# Mutating a minibinder against a bacterial GST N-terminal domain-containing protein

The target is a bacterial GST N-terminal domain-containing protein.

Target sequence: MYTLHTQVGTRATAAELVLHEGDLSYELRHLDITSDEHRSAEFLAVNPRGTVPALVTDGRTVACETIAIMMYLCDRHRLEHLAPAPEDESRGVMIDWITYHATEVQEPIKRYFYAHRHGGTEQVIQDVRDRARLLFNERWQLVENHLRDGGPFHLGDRFSIVDLYLLVTGSFSTPVEDQEYPAIKRCIDLTASRPKVADIYAKHLEGLRNIVEMGVPR

Starting binder: SADESPTELLFRQFQALSAELGRLLRELKANEENGDTADNEEIKAQIRETIRKLDRLGAALDGRVQ

Here is the predicted structure of the unmutated complex.
């Protein structure tokens, strides 16, 4: 049995989706990041980075990076409907794209939303934000081209954890987009419509609303 | 609006807070250039609060509040 430390509406949803799509035995340990619960001594003993997600089994932290959790679960439990086996010829494509999403895509998104931490003046903050948005859209265009040319999913007709990761990124990347991305939208819509995904994704979106509303009182 | 998606709400709130931060930073700079600094501690307090709100919007992306 796994315990997933999470806050609904965050990137941690991608790890929850693998647990559920894989029919694995798990429970959720909810944290309220907006009240600093992630900085408590109790949680820092689980994950010294102070972040969600964190995956625990048998009282031991297994992994804390979202894509590490996703790949670990797929390999540990042979979830080949979610990830090619290590010997599969499409395995490298899966690793390449999920890593691209977790690094090259995620970094400019974070820089865009946290631009205020990178400058002490309006002009510097705006410059950081503008550059982050430009970089995100250059990298997002590569995802769009790939899905347009070889989709609907990252592995063609084969659904995978890359598409689950994209779904969650897409829930908060729209403000950073500077154009329409129809192939990305198609992939997201197909992924969101999966029976094992639909309810968790709806919960994720309501969780995102709750985070936004708690961070900015009405 | 009543039909606003969570992602649309995120974008609207982010834009509003970013604009408020920009306004406060411009006001602080203008006051310092003019030598009229009587209100600057209040403006700095508002800047800190606006930054706190922006940080909480980032929590979904980062899995933490910075």

All structures and changes in binding described here are predictions, not measurements.

## 1. T7D/G58D/L61N

Problem: Binder Thr7 and Gly58 hydrogen-bond to target Ser171 and Tyr114, respectively, while binder Leu61 nestles among target Ile109, Phe113 and Phe172. What does T7D/G58D/L61N do?

Solution: It comes out far behind in the prediction, so the starting binder remains the working design. The model cannot place the mutant reliably, leaving no contacts to compare. Putting polar asparagine against a hydrophobic patch is one plausible cost.

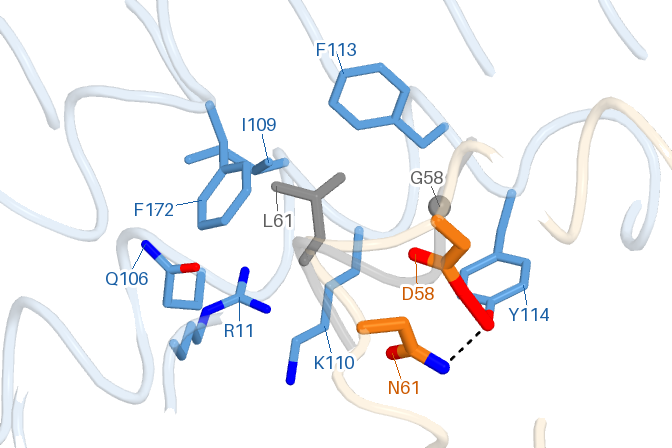
L61N and G58D (old side chains gray, new orange), with target residues including Phe113, Tyr114 and Phe172 in blue. Each close-up shows one of several predicted models, with close polar atoms joined by dashes; the text follows the consensus of the predictions, so the two can differ.

## 2. F11S/Q66R

Problem: Phe11, in the binder's first helix, rests against target Pro175, and its terminal Gln66 meets target Arg117. How does F11S/Q66R fare?

Solution: The pair is predicted to strengthen binding and enters the working design. Ser11 still reaches Pro175, and binder Leu10 now joins it, perhaps because the smaller side chain lets the helix settle. Arg66 lies near target Lys110 and Arg117, like charges that do not explain the gain.

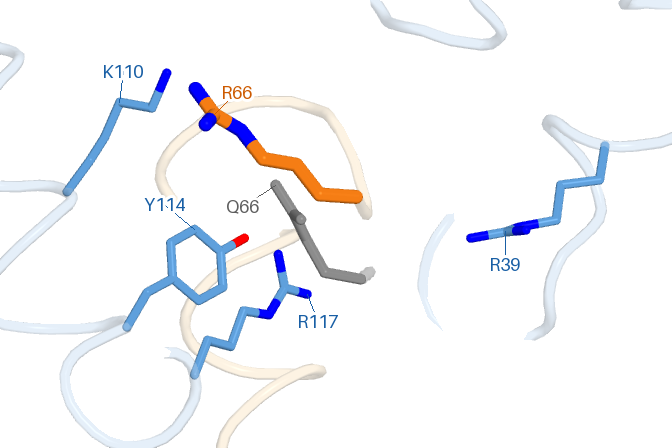
Q66R with target Arg39, Lys110, Tyr114 and Arg117.

## 3. S1D/L9A/Q13Y/A60H

Problem: Binder Leu9 and Gln13 share target Val212, binder Ala60 touches target Ile211, and Ser1 has no lasting partner. What follows from S1D/L9A/Q13Y/A60H?

Solution: This design underperforms in silico. His60 hydrogen-bonds to the backbone of target Gly9, but binder Leu10 and Leu57 both lose Val212, and Leu10 also leaves target Phe113. The lost hydrophobic contact may outweigh the new bond.

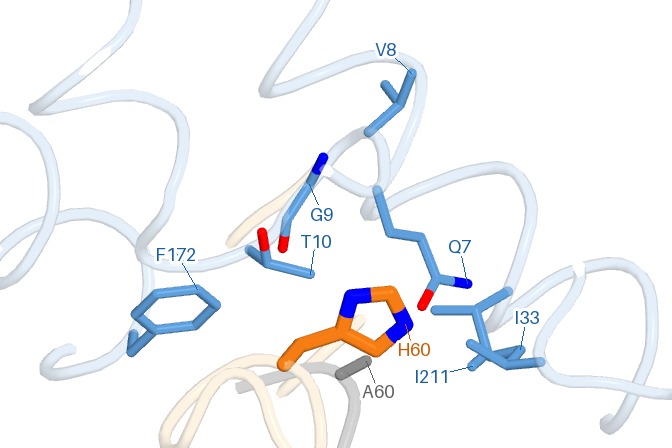
A60H with target Gly9, Thr10 and Ile211.

## 4. P6L/L9P/I51H/L61I

Problem: Binder Pro6 and Leu9 lie along the target helix bearing Leu205 and Val212. In the binder's second helix, Ile51 meets target His116 and Leu61 meets target Phe172. Does P6L/L9P/I51H/L61I help or hurt?

Solution: It is predicted to impair binding. His51 and Ile61 retain those partners, but Leu6 reaches only Leu205 and Pro9 has no stable contact. Proline lacks a backbone NH and may distort the first helix here.

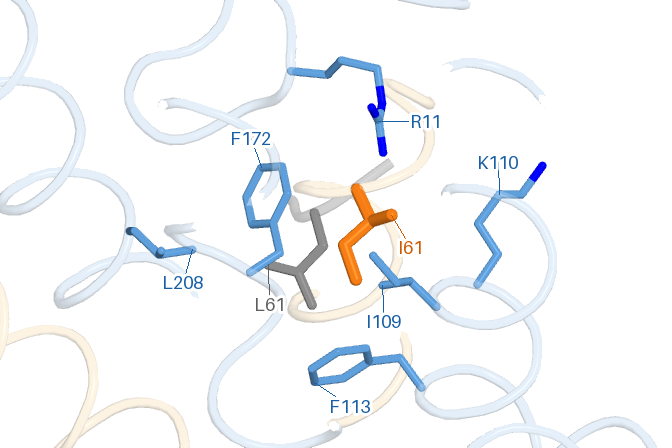
L61I with target Ile109, Phe113 and Phe172.

## 5. G22D/L57V/A59S/L61V

Problem: Binder Gly22 grazes target Glu122, while binder Leu57, Ala59 and Leu61 contact target Val212, Ile33 and Phe172, respectively. Where does G22D/L57V/A59S/L61V land?

Solution: It comes out about level in the prediction and is not kept. Asp22 forms a salt bridge with target Arg129 but sits near the negative Glu122. Val57 trades Val212 for target Phe113, Ser59 loses Ile33, and Val61 fits the hydrophobic patch. Gains and losses may cancel.

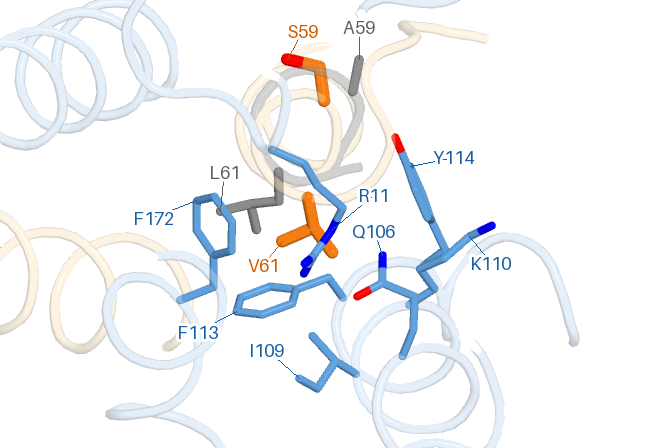
L61V and A59S with target Ile109, Phe113, Tyr114 and Phe172.

## 6. L9M/S18E/A60Y/L61H

Problem: Binder Leu9, Ala60 and Leu61 touch target Val212, Ile211 and Phe172, respectively, and binder Ser18 just reaches target Arg129. What happens with L9M/S18E/A60Y/L61H?

Solution: The result is far less likely to bind, by the model. Glu18 pairs with Arg129, and Met9 and Tyr60 extend their contacts, but His61 leaves Phe172 for target Phe113, while binder Asp62 loses target Tyr114. A polar ring at 61 may suit this greasy site poorly.

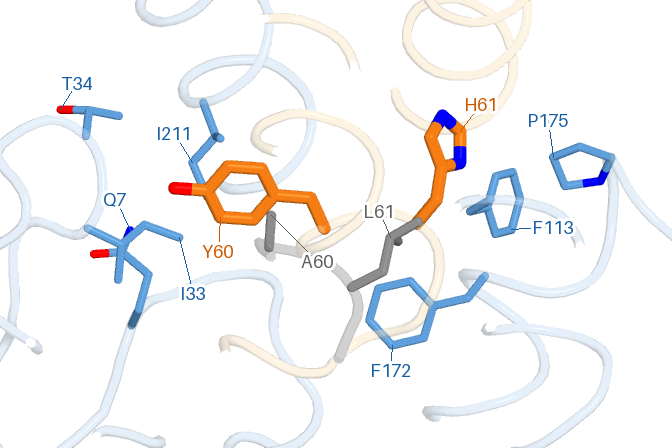
A60Y and L61H with target Phe113, Phe172 and Ile211.

## 7. P6T/L9E/L61F

Problem: Binder Pro6 and Leu9 cover a target stretch from Leu205 to Glu213, and binder Leu61 leans on target Phe172. How does P6T/L9E/L61F compare?

Solution: It is predicted to weaken binding sharply. Glu9 gives up target Val212 and Glu213 for a salt bridge with Arg218, Thr6 loses Leu205, and binder Leu10 loses target Phe113. Phe61 still meets Phe172, so a loosened first helix may be part of the cost.

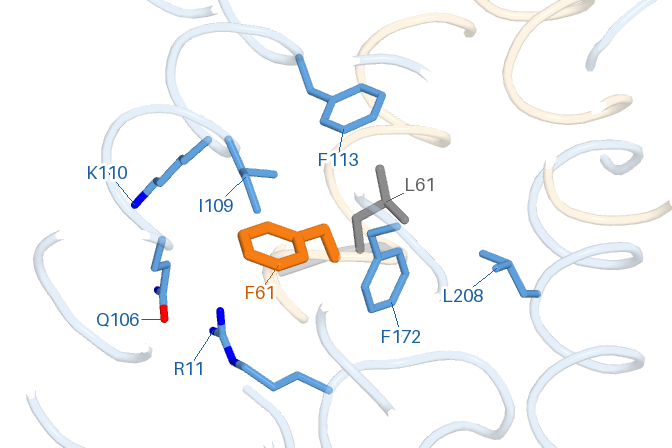
L61F with target Gln106, Ile109 and Phe172.

## 8. S1T/E4Q/S5G

Problem: In the binder's opening loop, Ser1 is largely free, Glu4 makes a backbone hydrogen bond to target Arg209, and Ser5 skims the same arginine. What is the effect of S1T/E4Q/S5G?

Solution: The design comes out behind in the prediction. Local contacts are unchanged and offer no explanation, although the distant binder Ala60 loses target Ile211.

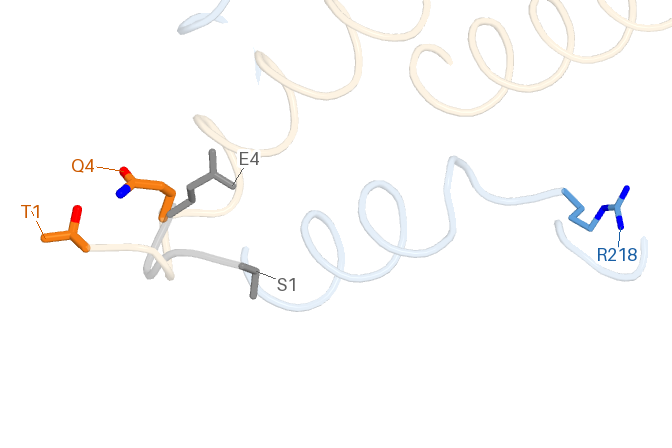
E4Q and S1T with target Arg218.

## 9. L9F/G58K/D62E/V65I

Problem: Binder Gly58 and Asp62 engage target Tyr114, with Asp62 also making a backbone hydrogen bond to target Arg11. Binder Leu9 and Val65 touch target Val212 and His38, respectively. What does L9F/G58K/D62E/V65I change?

Solution: It underperforms by a wide margin in silico. Phe9 keeps the old contacts, but Lys58 loses the backbone hydrogen bond to Tyr114, Glu62 touches only target Lys110, and Ile65 leaves His38. Longer side chains at 58 and 62 may unseat the end of the second helix.

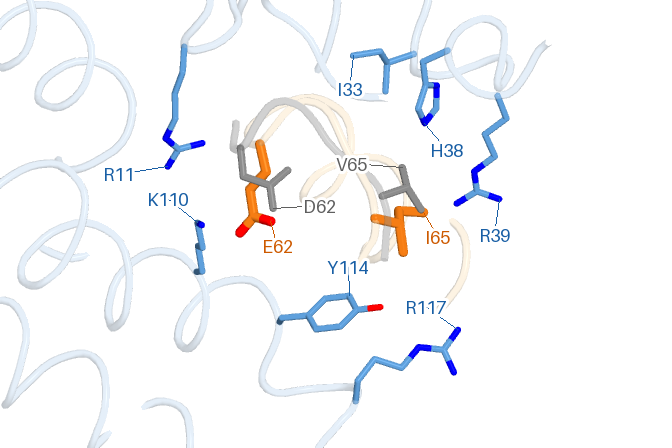
V65I and D62E with target His38, Arg39, Lys110 and Tyr114.

## 10. L25F/A60L/R66Y

Problem: Binder Leu25 contacts target Glu122, binder Ala60 contacts target Ile211, and binder Arg66 lies near target Lys110 and Arg117. How does the model treat L25F/A60L/R66Y?

Solution: These mutations are predicted to impair binding. Leu60 adds target Phe172 and Leu208, Phe25 shifts to target Ile125, and Tyr66 settles against target Tyr114 and Arg117. However, binder Asp62 loses target Arg11 and Tyr114, and binder Gly63 loses its backbone bond to target Val52, which may outweigh the additions.

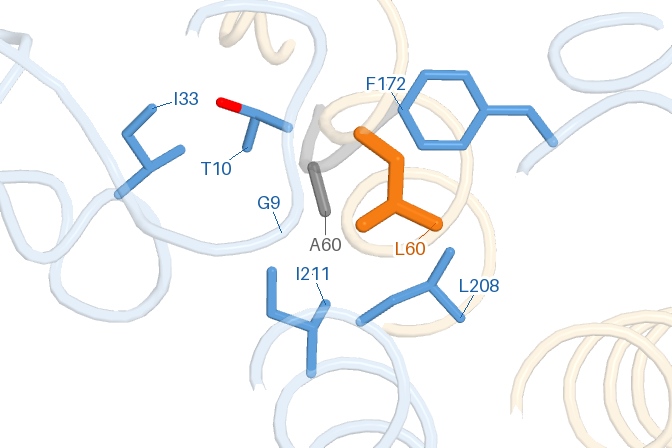
A60L with target Phe172, Leu208 and Ile211.

## 11. G22D/I51K/A60I

Problem: Binder Gly22 brushes target Glu122, while binder Ile51 and Ala60 rest on target His116 and Ile211, respectively. What comes of G22D/I51K/A60I?

Solution: It outperforms in silico and becomes the working design. Ile60 reaches target Phe172, Leu208 and Ile211 and bonds backbone to backbone with target Arg11. Asp22 again pairs with target Arg129, and Lys51 retains His116. Fuller hydrophobic packing at 60 probably contributes, but Leu60 makes the same contacts in design 10, so these alone do not guarantee a gain.

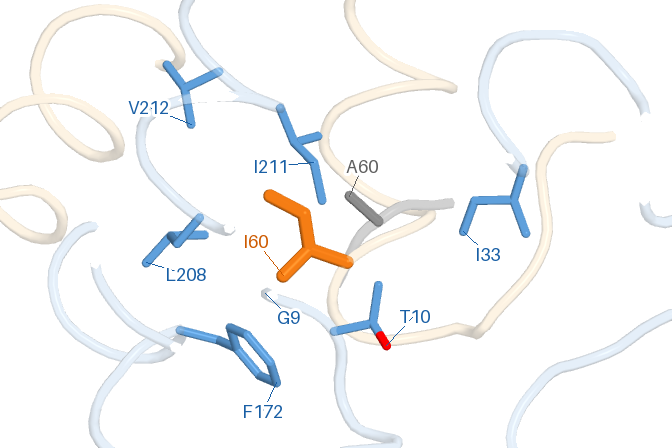
A60I with target Phe172, Leu208 and Ile211.

## 12. Q13R/F14Y/V65L

Problem: Binder Gln13 touches target Val212 and Val216, binder Phe14 meets target Tyr112 and Phe113, and binder Val65 lies against target Ile33. Which way does Q13R/F14Y/V65L go?

Solution: Predicted binding is essentially unchanged, and the working design stays. Tyr14 adds a hydrogen bond to the Tyr112 backbone, while Arg13 loses Val216 and Leu65 loses Ile33, possibly an even trade.

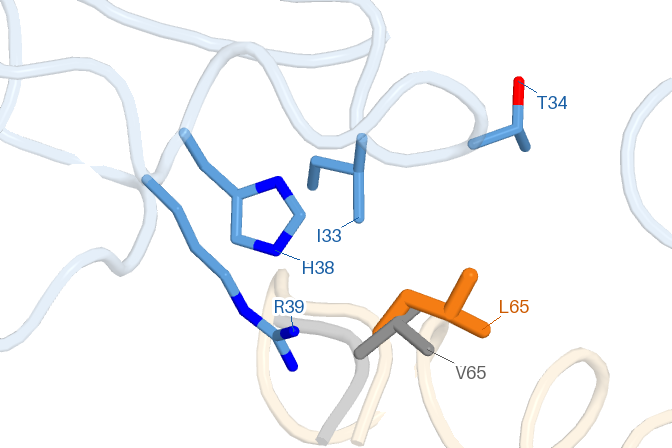
V65L with target Ile33, His38 and Arg39.

## 13. E4D/K53A/A59S/L61P

Problem: Binder Glu4 bonds to target Arg209, Lys53 touches target Gly215 and Pro217, and Ala59 meets target Ile33 and Tyr114. Binder Leu61 sits among target Ile109, Lys110, Phe113 and Phe172. What does E4D/K53A/A59S/L61P do?

Solution: It comes out ahead in the prediction, and all four mutations carry forward. Asp4 and Pro61 keep their predecessors' partners, while Ala53 and Ser59 make only glancing contact. Binder Leu10 gains target Leu208, and binder Asp62 now presses against Lys110. Proline near the helix's end may stiffen a useful turn, though its contribution is not isolated.

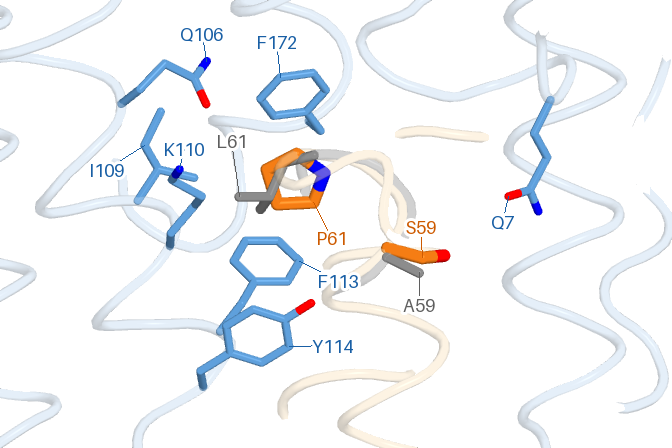
L61P and A59S with target Ile109, Lys110, Phe113 and Phe172.

## 14. S18F/P61Q/D62Q

Problem: Binder Ser18 skims target Arg129, and Pro61 occupies the target's hydrophobic patch. Binder Asp62 has a salt bridge to target Lys110 and hydrogen bonds to target Tyr114 and Arg11. How does S18F/P61Q/D62Q fare?

Solution: By the model, it is much less likely to bind. Phe18 meets target Tyr112 and Arg129, and Gln61 stays in the patch, adding a hydrogen bond to target Gln106. Neutral Gln62, however, loses the salt bridge and both hydrogen bonds, a likely source of the drop.

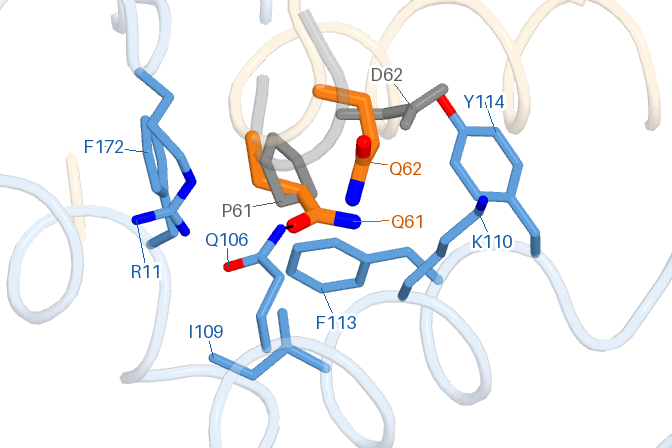
P61Q and D62Q with target Arg11, Gln106, Lys110 and Tyr114.

## 15. L25R/R66Y

Problem: Binder Leu25 rests against target Glu122, while binder Arg66 now only brushes target Leu44 and Gly50. What happens with L25R/R66Y?

Solution: The pair is predicted to weaken binding and is dropped. Tyr66 hydrogen-bonds to target Tyr114 and Arg117, but Arg25 forms no salt bridge with Glu122, and binder Val65 loses target Val52. As in design 10, tyrosine may pull the tail out of place, though both designs also replace Leu25.

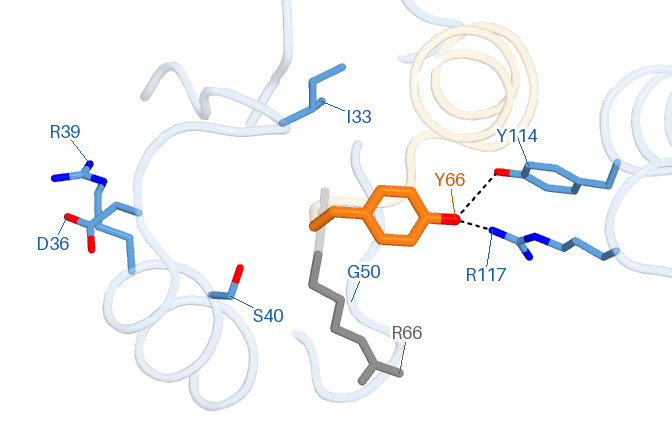
R66Y with target Gly50, Tyr114 and Arg117.

## What the predictions favor

The best overall is design 13, which carries E4D/F11S/G22D/I51K/K53A/A59S/A60I/L61P/Q66R and comes out far ahead of the starting binder in the prediction.

Final binder: SADDSPTELLSRQFQALSAELDRLLRELKANEENGDTADNEEIKAQIRETKRALDRLGSIPDGRVR

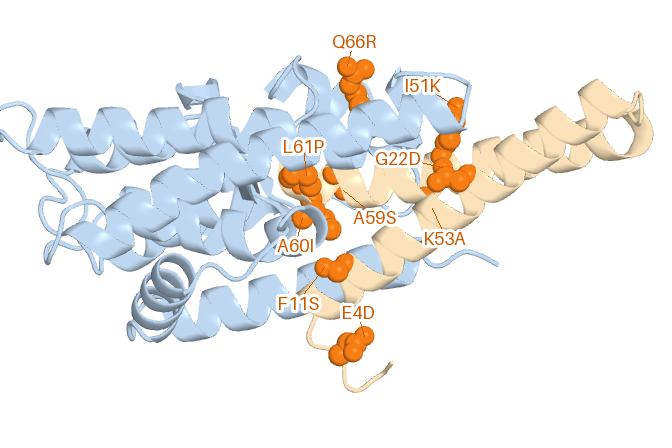
The final complex, with the target pale blue, the binder pale orange and side chains that differ from the start as orange spheres.

Every design changes several residues, so preferences at single positions are inferences. The predictions favor a hydrophobic center, with binder Leu9, Leu10, Leu57 and an aromatic residue at 14 covering the target around Phe113 and Val212. Beside it, they favor isoleucine at 60 against target Phe172, Leu208 and Ile211, and a compact nonpolar residue such as proline at 61 against target Ile109, Phe113 and Phe172.

Around that center, the favored design matches charges: binder Asp62, Asp55, Asp22 and Arg26 pair with target Lys110, Arg117, Arg129 and Glu122, respectively. It also keeps glycine at 58 beside target Tyr114, and the backbone of binder Gly63 bonded to target Val52.

The predictions disfavor designs that replace binder Pro6, Leu9, Leu25, Gly58 or Asp62, put polar or aromatic side chains at 61, or put aromatic ones at 60 or 66. Above all, they argue against adding a hydrogen bond or salt bridge at the expense of the hydrophobic center or the network around Asp62.